Side-chain changes in a nanobody against ApaG

An aspartate sits between a tyrosine and a serine in one strand of our target, the Co2+/Mg2+ efflux protein ApaG from Deinococcus. What should a nanobody offer the surface around it?

The target sequence: MPRPAPPYQSAALPVRVTVHAQAHHLPQYSRPEGQCFAYVVRLENEDDQTWRLISRYWLITDSKGRCTEVEGEGVVGQQPLLAAGAVFVYDSFVTVPDAPARMAGHYIMENAWGERCQVEISAFRLVVDERLLN

The starting nanobody: QVQLVESGGGMVQPGGSLRLSCAASGFTFGLYNMSWVRRAPGKGPEWVSTILAFVLATDYADSVKGRFTISRDNAKNTLYLQMNSLKPEDTALYYCAKWSNDGPSFYDYWGQGTQVTVSS

Here is the predicted structure of the unmutated complex.
Amino acid sequence: MPRPAPPYQSAALPVRVTVHAQAHHLPQYSRPEGQCFAYVVRLENEDDQTWRLISRYWLITDSKGRCTEVEGEGVVGQQPLLAAGAVFVYDSFVTVPDAPARMAGHYIMENAWGERCQVEISAFRLVVDERLLN
Amino acid sequence: QVQLVESGGGMVQPGGSLRLSCAASGFTFGLYNMSWVRRAPGKGPEWVSTILAFVLATDYADSVKGRFTISRDNAKNTLYLQMNSLKPEDTALYYCAKWSNDGPSFYDYWGQGTQVTVSS
Repeated sequence: MPRPAPPYQSAALPVRVTVHAQAHHLPQYSRPEGQCFAYVVRLENEDDQTWRLISRYWLITDSKGRCTEVEGEGVVGQQPLLAAGAVFVYDSFVTVPDAPARMAGHYIMENAWGERCQVEISAFRLVVDERLLN
Repeated sequence: QVQLVESGGGMVQPGGSLRLSCAASGFTFGLYNMSWVRRAPGKGPEWVSTILAFVLATDYADSVKGRFTISRDNAKNTLYLQMNSLKPEDTALYYCAKWSNDGPSFYDYWGQGTQVTVSS
């Protein structure tokens, strides 16, 4: 009889990179066919190892449920290297045909050993007026 | 059509100052993050500085921190780089670079560059 393999035990620790994002309506760049928003992203590496940001992914869902996907290498012209305790802030913009809309996504991060993880970006809303929450 | 035109380069002695300008046209300047990138002789491109479009946060390469200041005037569609305490290693062709919002490259347009030469 074959000997049973020992159970696999992974000491998988959660990656402690946090992402905060918020959006601001830009009426000066908005048109009837689409509403423009700035969004500001703050990444903080609360882990004790260095992580490099490799790629980004965004899912944008408008008020009618239509989805738009955005994917690309890095952010802000580079793949930032976040040492332990480092903070990285950037902004960008998005235009949606129908507000309110929702943005969510993730970053792919890589450590010094070439190991990759997915860091989630909690959904945030793109709203023209606070009353749109009704 | 997108155009980026750098100016303000020249020859200066070590310790001197220069102010670079980049005139932008053909896109909504106030929506886009902008960078300065330089290319020294025999070297590849080196990122110098970035300014964000909305929060106007700035960041700098370690080699220029405390000496260079990036700024922008969105009403004039112009990006600036104030360079103080210039060193011979700052000698390079300086480019204004427009960020892509969602394309495959981080920079989608560049100017022709303006030459900065720091020598005795």

Every structure and every shift in binding here is computed, and none has been checked by measurement. Residues are numbered sequentially along each chain, not by an antibody scheme. We compare each design with the working design, the best so far. At first that is the starting nanobody, which cannot be placed reliably on the target.

1. True or false: phenylalanine in place of Leu31, in the binder's CDR1 loop, would favor binding. Result: False; it is predicted to disfavor binding. Neither version settles into a dependable position, so contacts cannot tell us why.

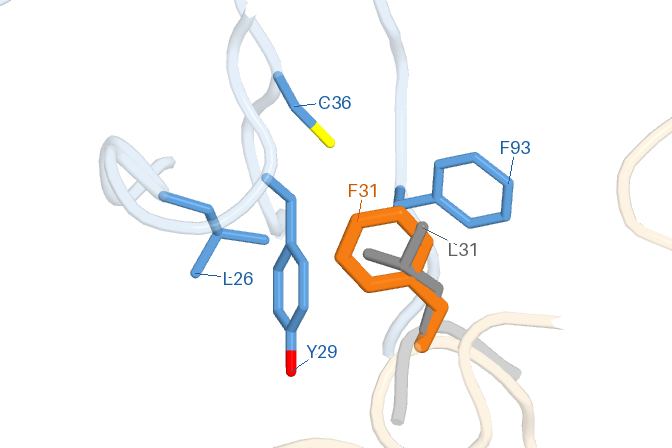
Phenylalanine (orange) in place of Leu31 (gray), with target Leu26, Tyr29, Cys36 and Phe93 (blue). These views use one predicted model apiece and draw its polar contacts as dashes; the discussion ignores those that don't recur across predictions.

2. Does phenylalanine in place of Asn33, in CDR1, make the binder less effective? Result: Yes, less effective in the prediction. A small amide becomes a bulky ring, but placement remains too uncertain to explain the loss.

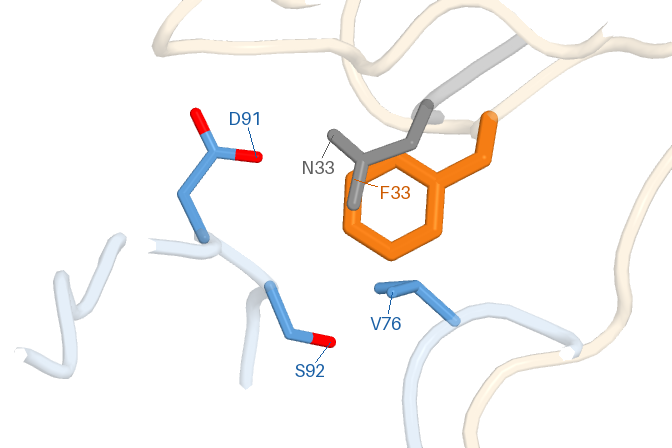
Phenylalanine in place of Asn33, with target Val76, Asp91 and Ser92.

3. Evaluate serine in place of Asn33, isoleucine in place of Val55 in CDR2, and serine in place of Asp102 in CDR3: better, worse or equivalent? Result: A far better predicted binder, and our new working design. A credible pose appears. Ser33 hydrogen-bonds to target Asp91, as does the backbone of Ile55, whose side chain rests on target Val40. Ser102 only grazes target Arg56, Val70 and Glu71. Because the changes arrive together, none can claim the credit alone.

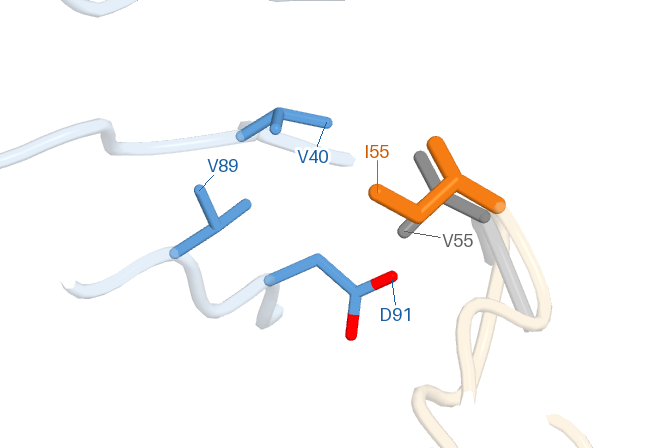
Isoleucine in place of Val55, with target Val40, Val89 and Asp91.

4. Would ordering histidine in place of Leu31 give us a better binder? Result: No, a far worse one is predicted. Leucine lies against target Tyr29 and Phe93, whereas with histidine the binder has no reliable position. This aromatic patch probably suits a nonpolar partner.

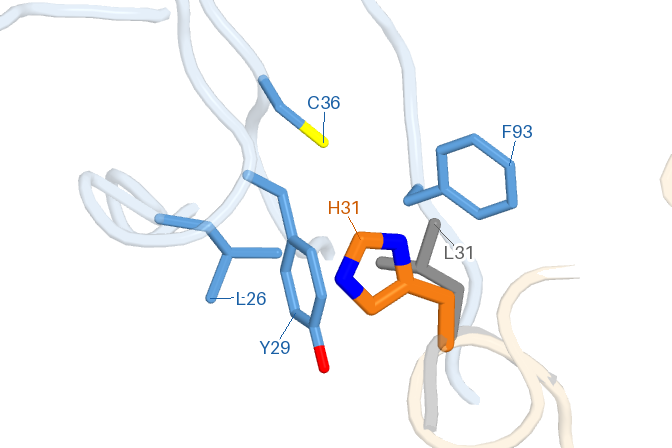
Histidine in place of Leu31, laid onto the earlier pose, with target Tyr29 and Phe93.

5. True or false: asparagine in place of Ser33, glycine in place of Leu56 in CDR2, and tyrosine in place of Phe106 in CDR3 would favor binding. Result: False; predicted binding is about the same, so we keep none of them. Asn33 bonds to the backbone of target Asp91, and position 56 has no lasting contact either way. Phe106 lies on target Gly74 and Val75, while Tyr106 meets target Gly77, Gln78 and Gln79, hydrogen-bonding to the last. Binder Ala53 loses its bond to target Asp91, so gains and losses may cancel.

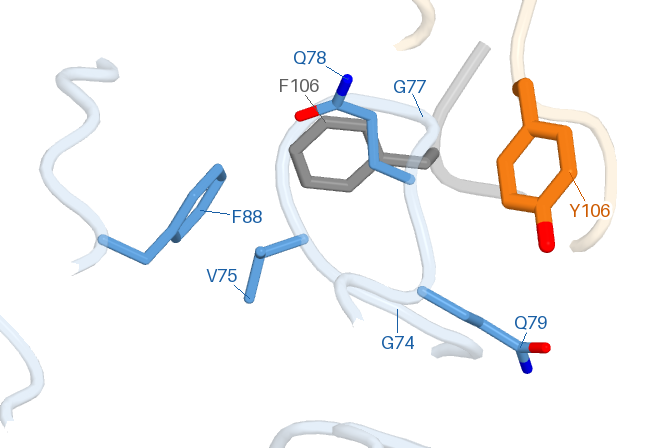
Tyrosine in place of Phe106, with target Gly74, Val75, Gly77, Gln78 and Gln79.

6. Does glutamine in place of Ser102 make the binder less effective? Result: No, it is predicted to be more effective, and we carry it forward. The longer side chain settles against target Val70, which serine only brushes, so reach may be what helps. The binder's framework Trp47 also gains contact with target Gln78.

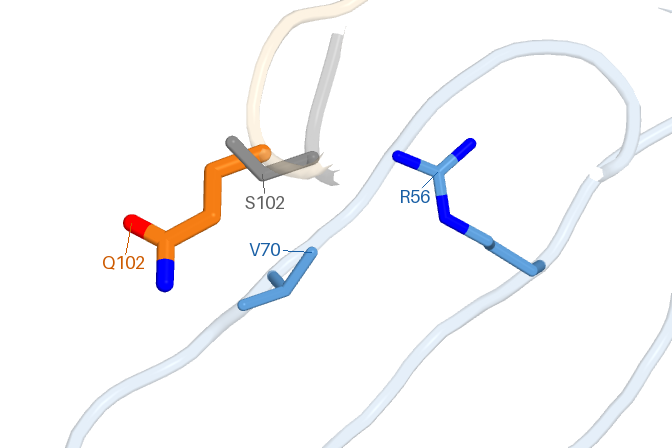
Glutamine in place of Ser102, with target Arg56 and Val70.

7. Evaluate arginine in place of Leu52, in CDR2: better, worse or equivalent? Result: A far worse binder, as modelled. Leucine packs against target Tyr90 and Asp91. Arginine forms a salt bridge with that aspartate, but the pose shifts, binder Ala53 loses its backbone bond to it, and both contacts gained in design 6 disappear. The charge pair apparently cannot repay the disruption.

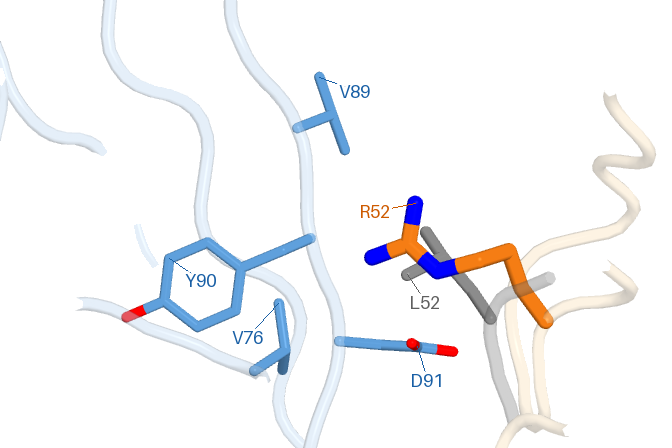
Arginine in place of Leu52, with target Tyr90 and Asp91.

8. Would aspartate in place of Gly103, in CDR3, give us a better binder? Result: No, a worse one is expected. Glycine's backbone hydrogen-bonds to target Arg56. Aspartate merely skims that arginine despite its opposite charge, and binder Gln102 leaves target Val70. The loop may need glycine's flexibility or small size.

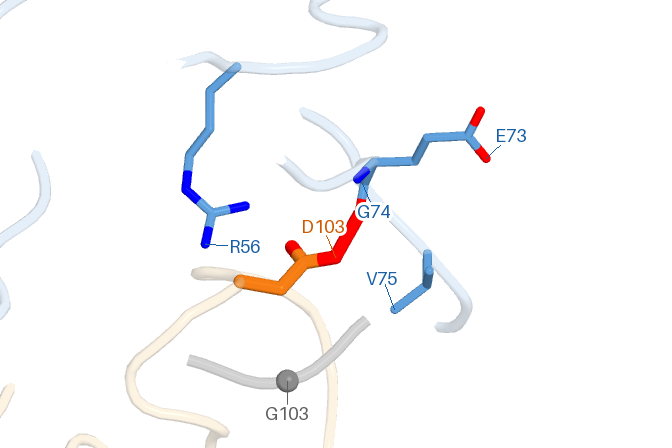
Aspartate in place of Gly103, the old binder laid onto the new pose, with target Arg56 and Glu73.

9. True or false: glycine in place of Phe106 would favor binding. Result: True, by prediction, and this becomes the working design. The ring's packing against target Glu73, Gly77 and Gln79 largely vanishes, and binder Gln102 leaves target Val70, but binder Trp99 now reaches target Gly77. Less bulk may let CDR3 settle differently, though contacts alone do not explain the gain.

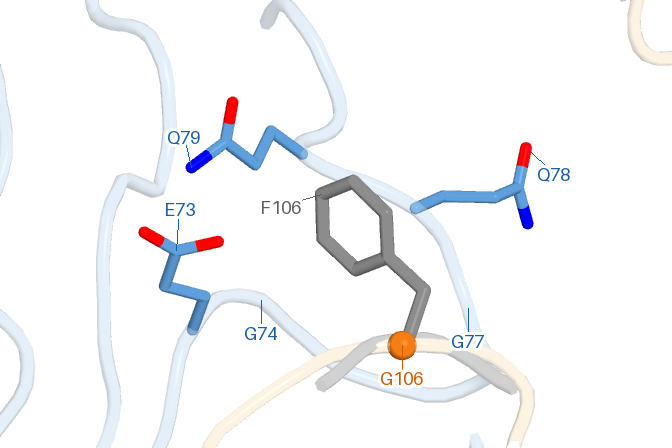
Glycine in place of Phe106, with target Glu73, Gly77 and Gln79.

10. Does tyrosine in place of Trp99, in CDR3, make the binder less effective? Result: Yes, computed binding is weaker. Both rings cover target Val75, Val76 and Gly77. Tyrosine trades packing against target Arg56 for a hydrogen bond and adds another to the Val76 backbone. These bonds may not repay the cost of stripping water from polar groups.

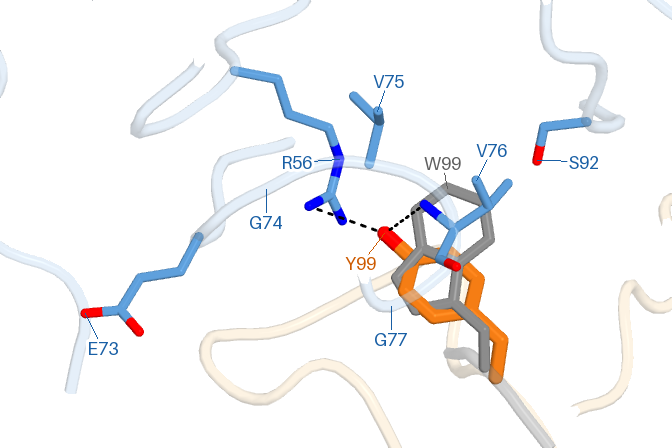
Tyrosine in place of Trp99, with target Arg56, Val75, Val76 and Gly77.

11. Evaluate serine in place of Thr50, in CDR2: better, worse or equivalent? Result: A far worse predicted binder. Threonine only brushes target Val76 and Gln78, and serine holds no steady contact. Yet the pose shifts, and despite some new contacts, binder Trp47 loses target Gln78 while binder Trp99 loses target Arg56 and Val75. Threonine's methyl group may brace its neighbors.

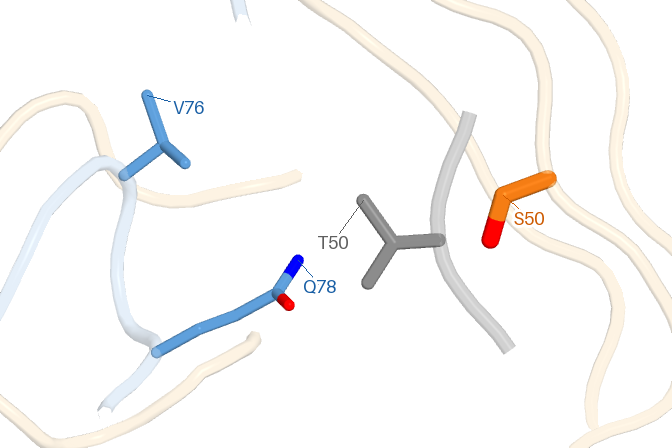
Serine in place of Thr50, with target Val76 and Gln78.

12. Would ordering glutamate in place of Thr50 give us a better binder? Result: No, the prediction is far worse. Glutamate gains a hydrogen bond to target Gln78, but binder Trp47 and Trp99 lose the same contacts as with serine. Threonine's shape seems to matter more than a direct bond.

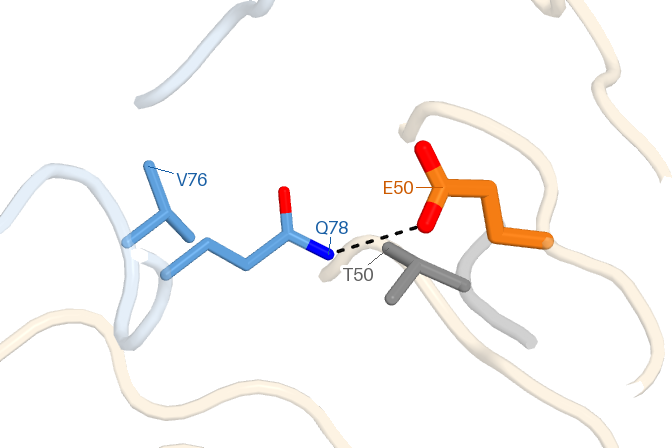
Glutamate in place of Thr50, with target Val76 and Gln78.

13. True or false: tyrosine in place of Gly103 would favor binding. Result: False; it is predicted to disfavor binding strongly. The backbone bond to target Arg56 goes, as does the one joining binder Pro104 to target Glu73. As with aspartate, a side chain here probably distorts the loop.

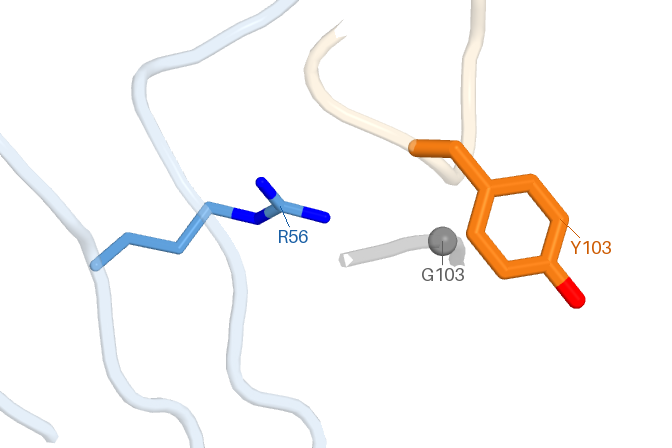
Tyrosine in place of Gly103, with target Arg56.

14. Does threonine in place of Leu52 make the binder less effective? Result: No; it is modelled as about equally effective, and leucine stays. Threonine keeps the packing against target Tyr90 and Asp91 and hydrogen-bonds to the latter, while binder Phe54 exchanges target Ser92 and Phe93 for His24 and Val40. A compact polar residue seems tolerable where arginine is not.

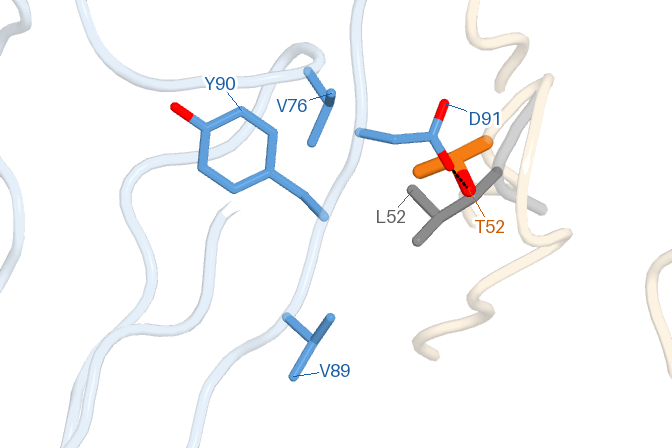
Threonine in place of Leu52, with target Tyr90 and Asp91.

15. Evaluate valine in place of Trp99: better, worse or equivalent? Result: A better predicted binder, which becomes the working design. Tryptophan spans target Arg56, Val75, Val76 and Gly77, while valine keeps only Val76. Binder Gln102 regains target Val70, although binder Asn101 loses a bond to the backbone of target Phe93. A small nonpolar residue may fit this loop more comfortably than either ring.

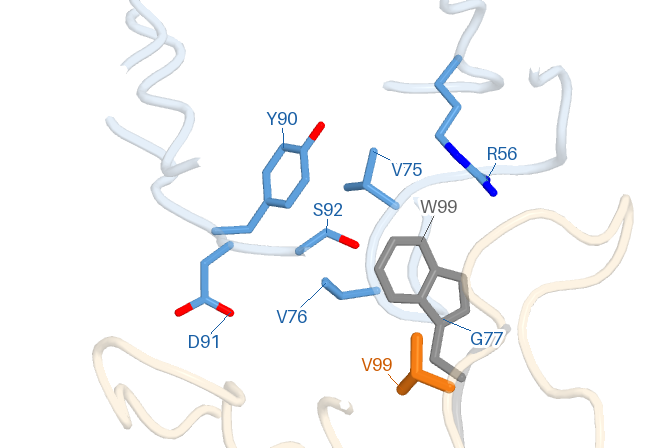
Valine in place of Trp99, with target Arg56, Val75, Val76 and Gly77.

16. Would tryptophan in place of Leu31 give us a better binder? Result: No, a far worse one is expected. It keeps leucine's contacts with target Tyr29 and Phe93 and adds Cys36, so the contacts do not explain the drop. Since phenylalanine and histidine also lose here, rings may simply fit poorly.

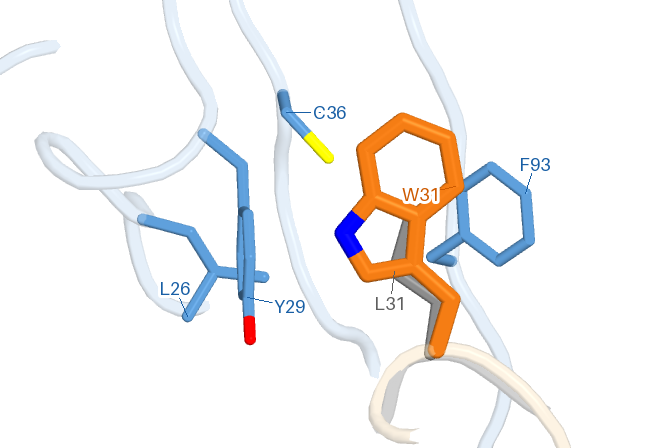
Tryptophan in place of Leu31, with target Tyr29, Cys36 and Phe93.

17. True or false: isoleucine in place of Phe54 in CDR2, with serine in place of Pro104 and leucine in place of Gly106 in CDR3, would favor binding. Result: False; together they weaken predicted binding. Ile54 keeps target Ala38 and Asp91 but lacks the ring's contacts with Leu26, Ser92 and Phe93. Ser104 preserves the backbone bond to target Glu73, and Leu106 presses on target Glu73 and Gly77. Binder Ala53 and Ile55 also lose contacts, so a loosened CDR2 is plausible, though no change is tested alone.

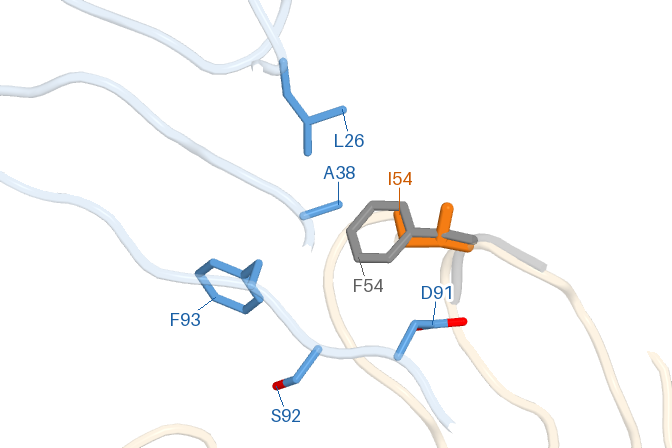
Isoleucine in place of Phe54, with target Leu26, Ala38, Asp91, Ser92 and Phe93.

18. Do lysine in place of Tyr32 in CDR1, phenylalanine in place of Leu52, and proline in place of Phe54 make the binder less effective? Result: Yes, far less effective by prediction, with no trustworthy pose. In the working design, Tyr32 and Phe54 both lean on target Phe93, Leu52 meets target Val76, Tyr90 and Asp91, and Phe54's backbone bonds to that aspartate. Proline has no backbone NH to donate, lysine adds charge and phenylalanine adds bulk. Any of these could contribute.

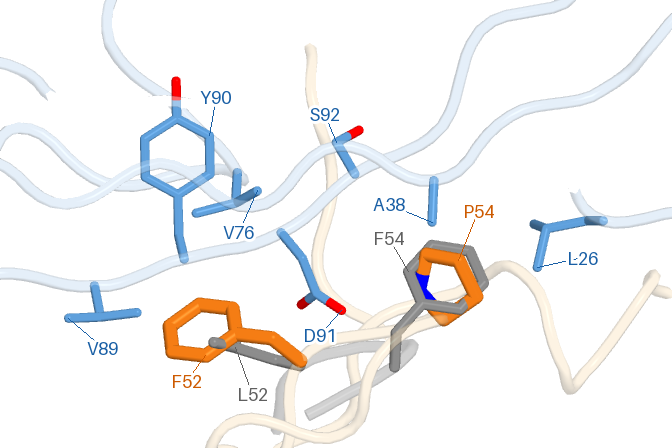
Proline in place of Phe54 and phenylalanine in place of Leu52, with target Ala38, Val76, Tyr90 and Asp91.

Design 15 ranks best overall, with a confidently modelled interface and far better predicted binding than the start. It differs from the start by Ser33, Ile55, Val99, Gln102 and Gly106.

Its sequence: QVQLVESGGGMVQPGGSLRLSCAASGFTFGLYSMSWVRRAPGKGPEWVSTILAFILATDYADSVKGRFTISRDNAKNTLYLQMNSLKPEDTALYYCAKVSNQGPSGYDYWGQGTQVTVSS

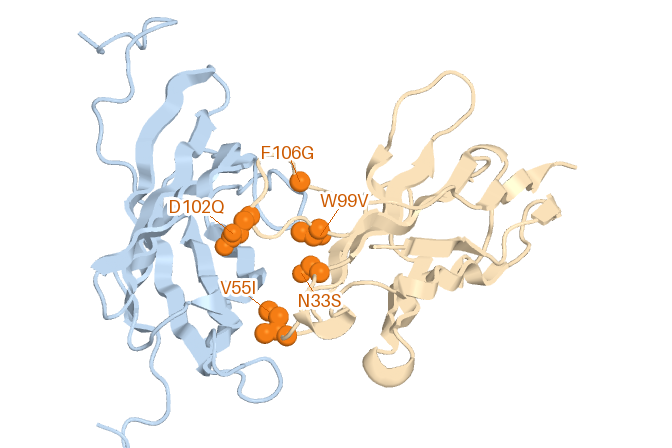
The whole final complex, target pale blue and binder pale orange, with side chains that differ from the start as orange spheres.

So what does this target want? The predictions favor a CDR2 that meets target Asp91 with backbone hydrogen bonds from Ala53, Phe54 and Ile55. Around those bonds they favor leucine or threonine at binder position 52, an aromatic ring at 54, and isoleucine at 55 against target Val40. In CDR1, Leu31 and Tyr32 cover the target's aromatic patch of Tyr29 and Phe93.

In CDR3, the predictions favor restraint: valine at 99 against target Val76, glutamine at 102 reaching target Val70, and glycine at 103 and 106. Backbone bonds matter here too, joining binder Asn101 and Gly103 to target Arg56, and binder Pro104 to target Glu73.

They disfavor rings at binder position 31, arginine at 52, and the replacements tried for Thr50 and Gly103. On this surface, a new hydrogen bond or salt bridge is not expected to help if it costs the packing and backbone bonds already in place.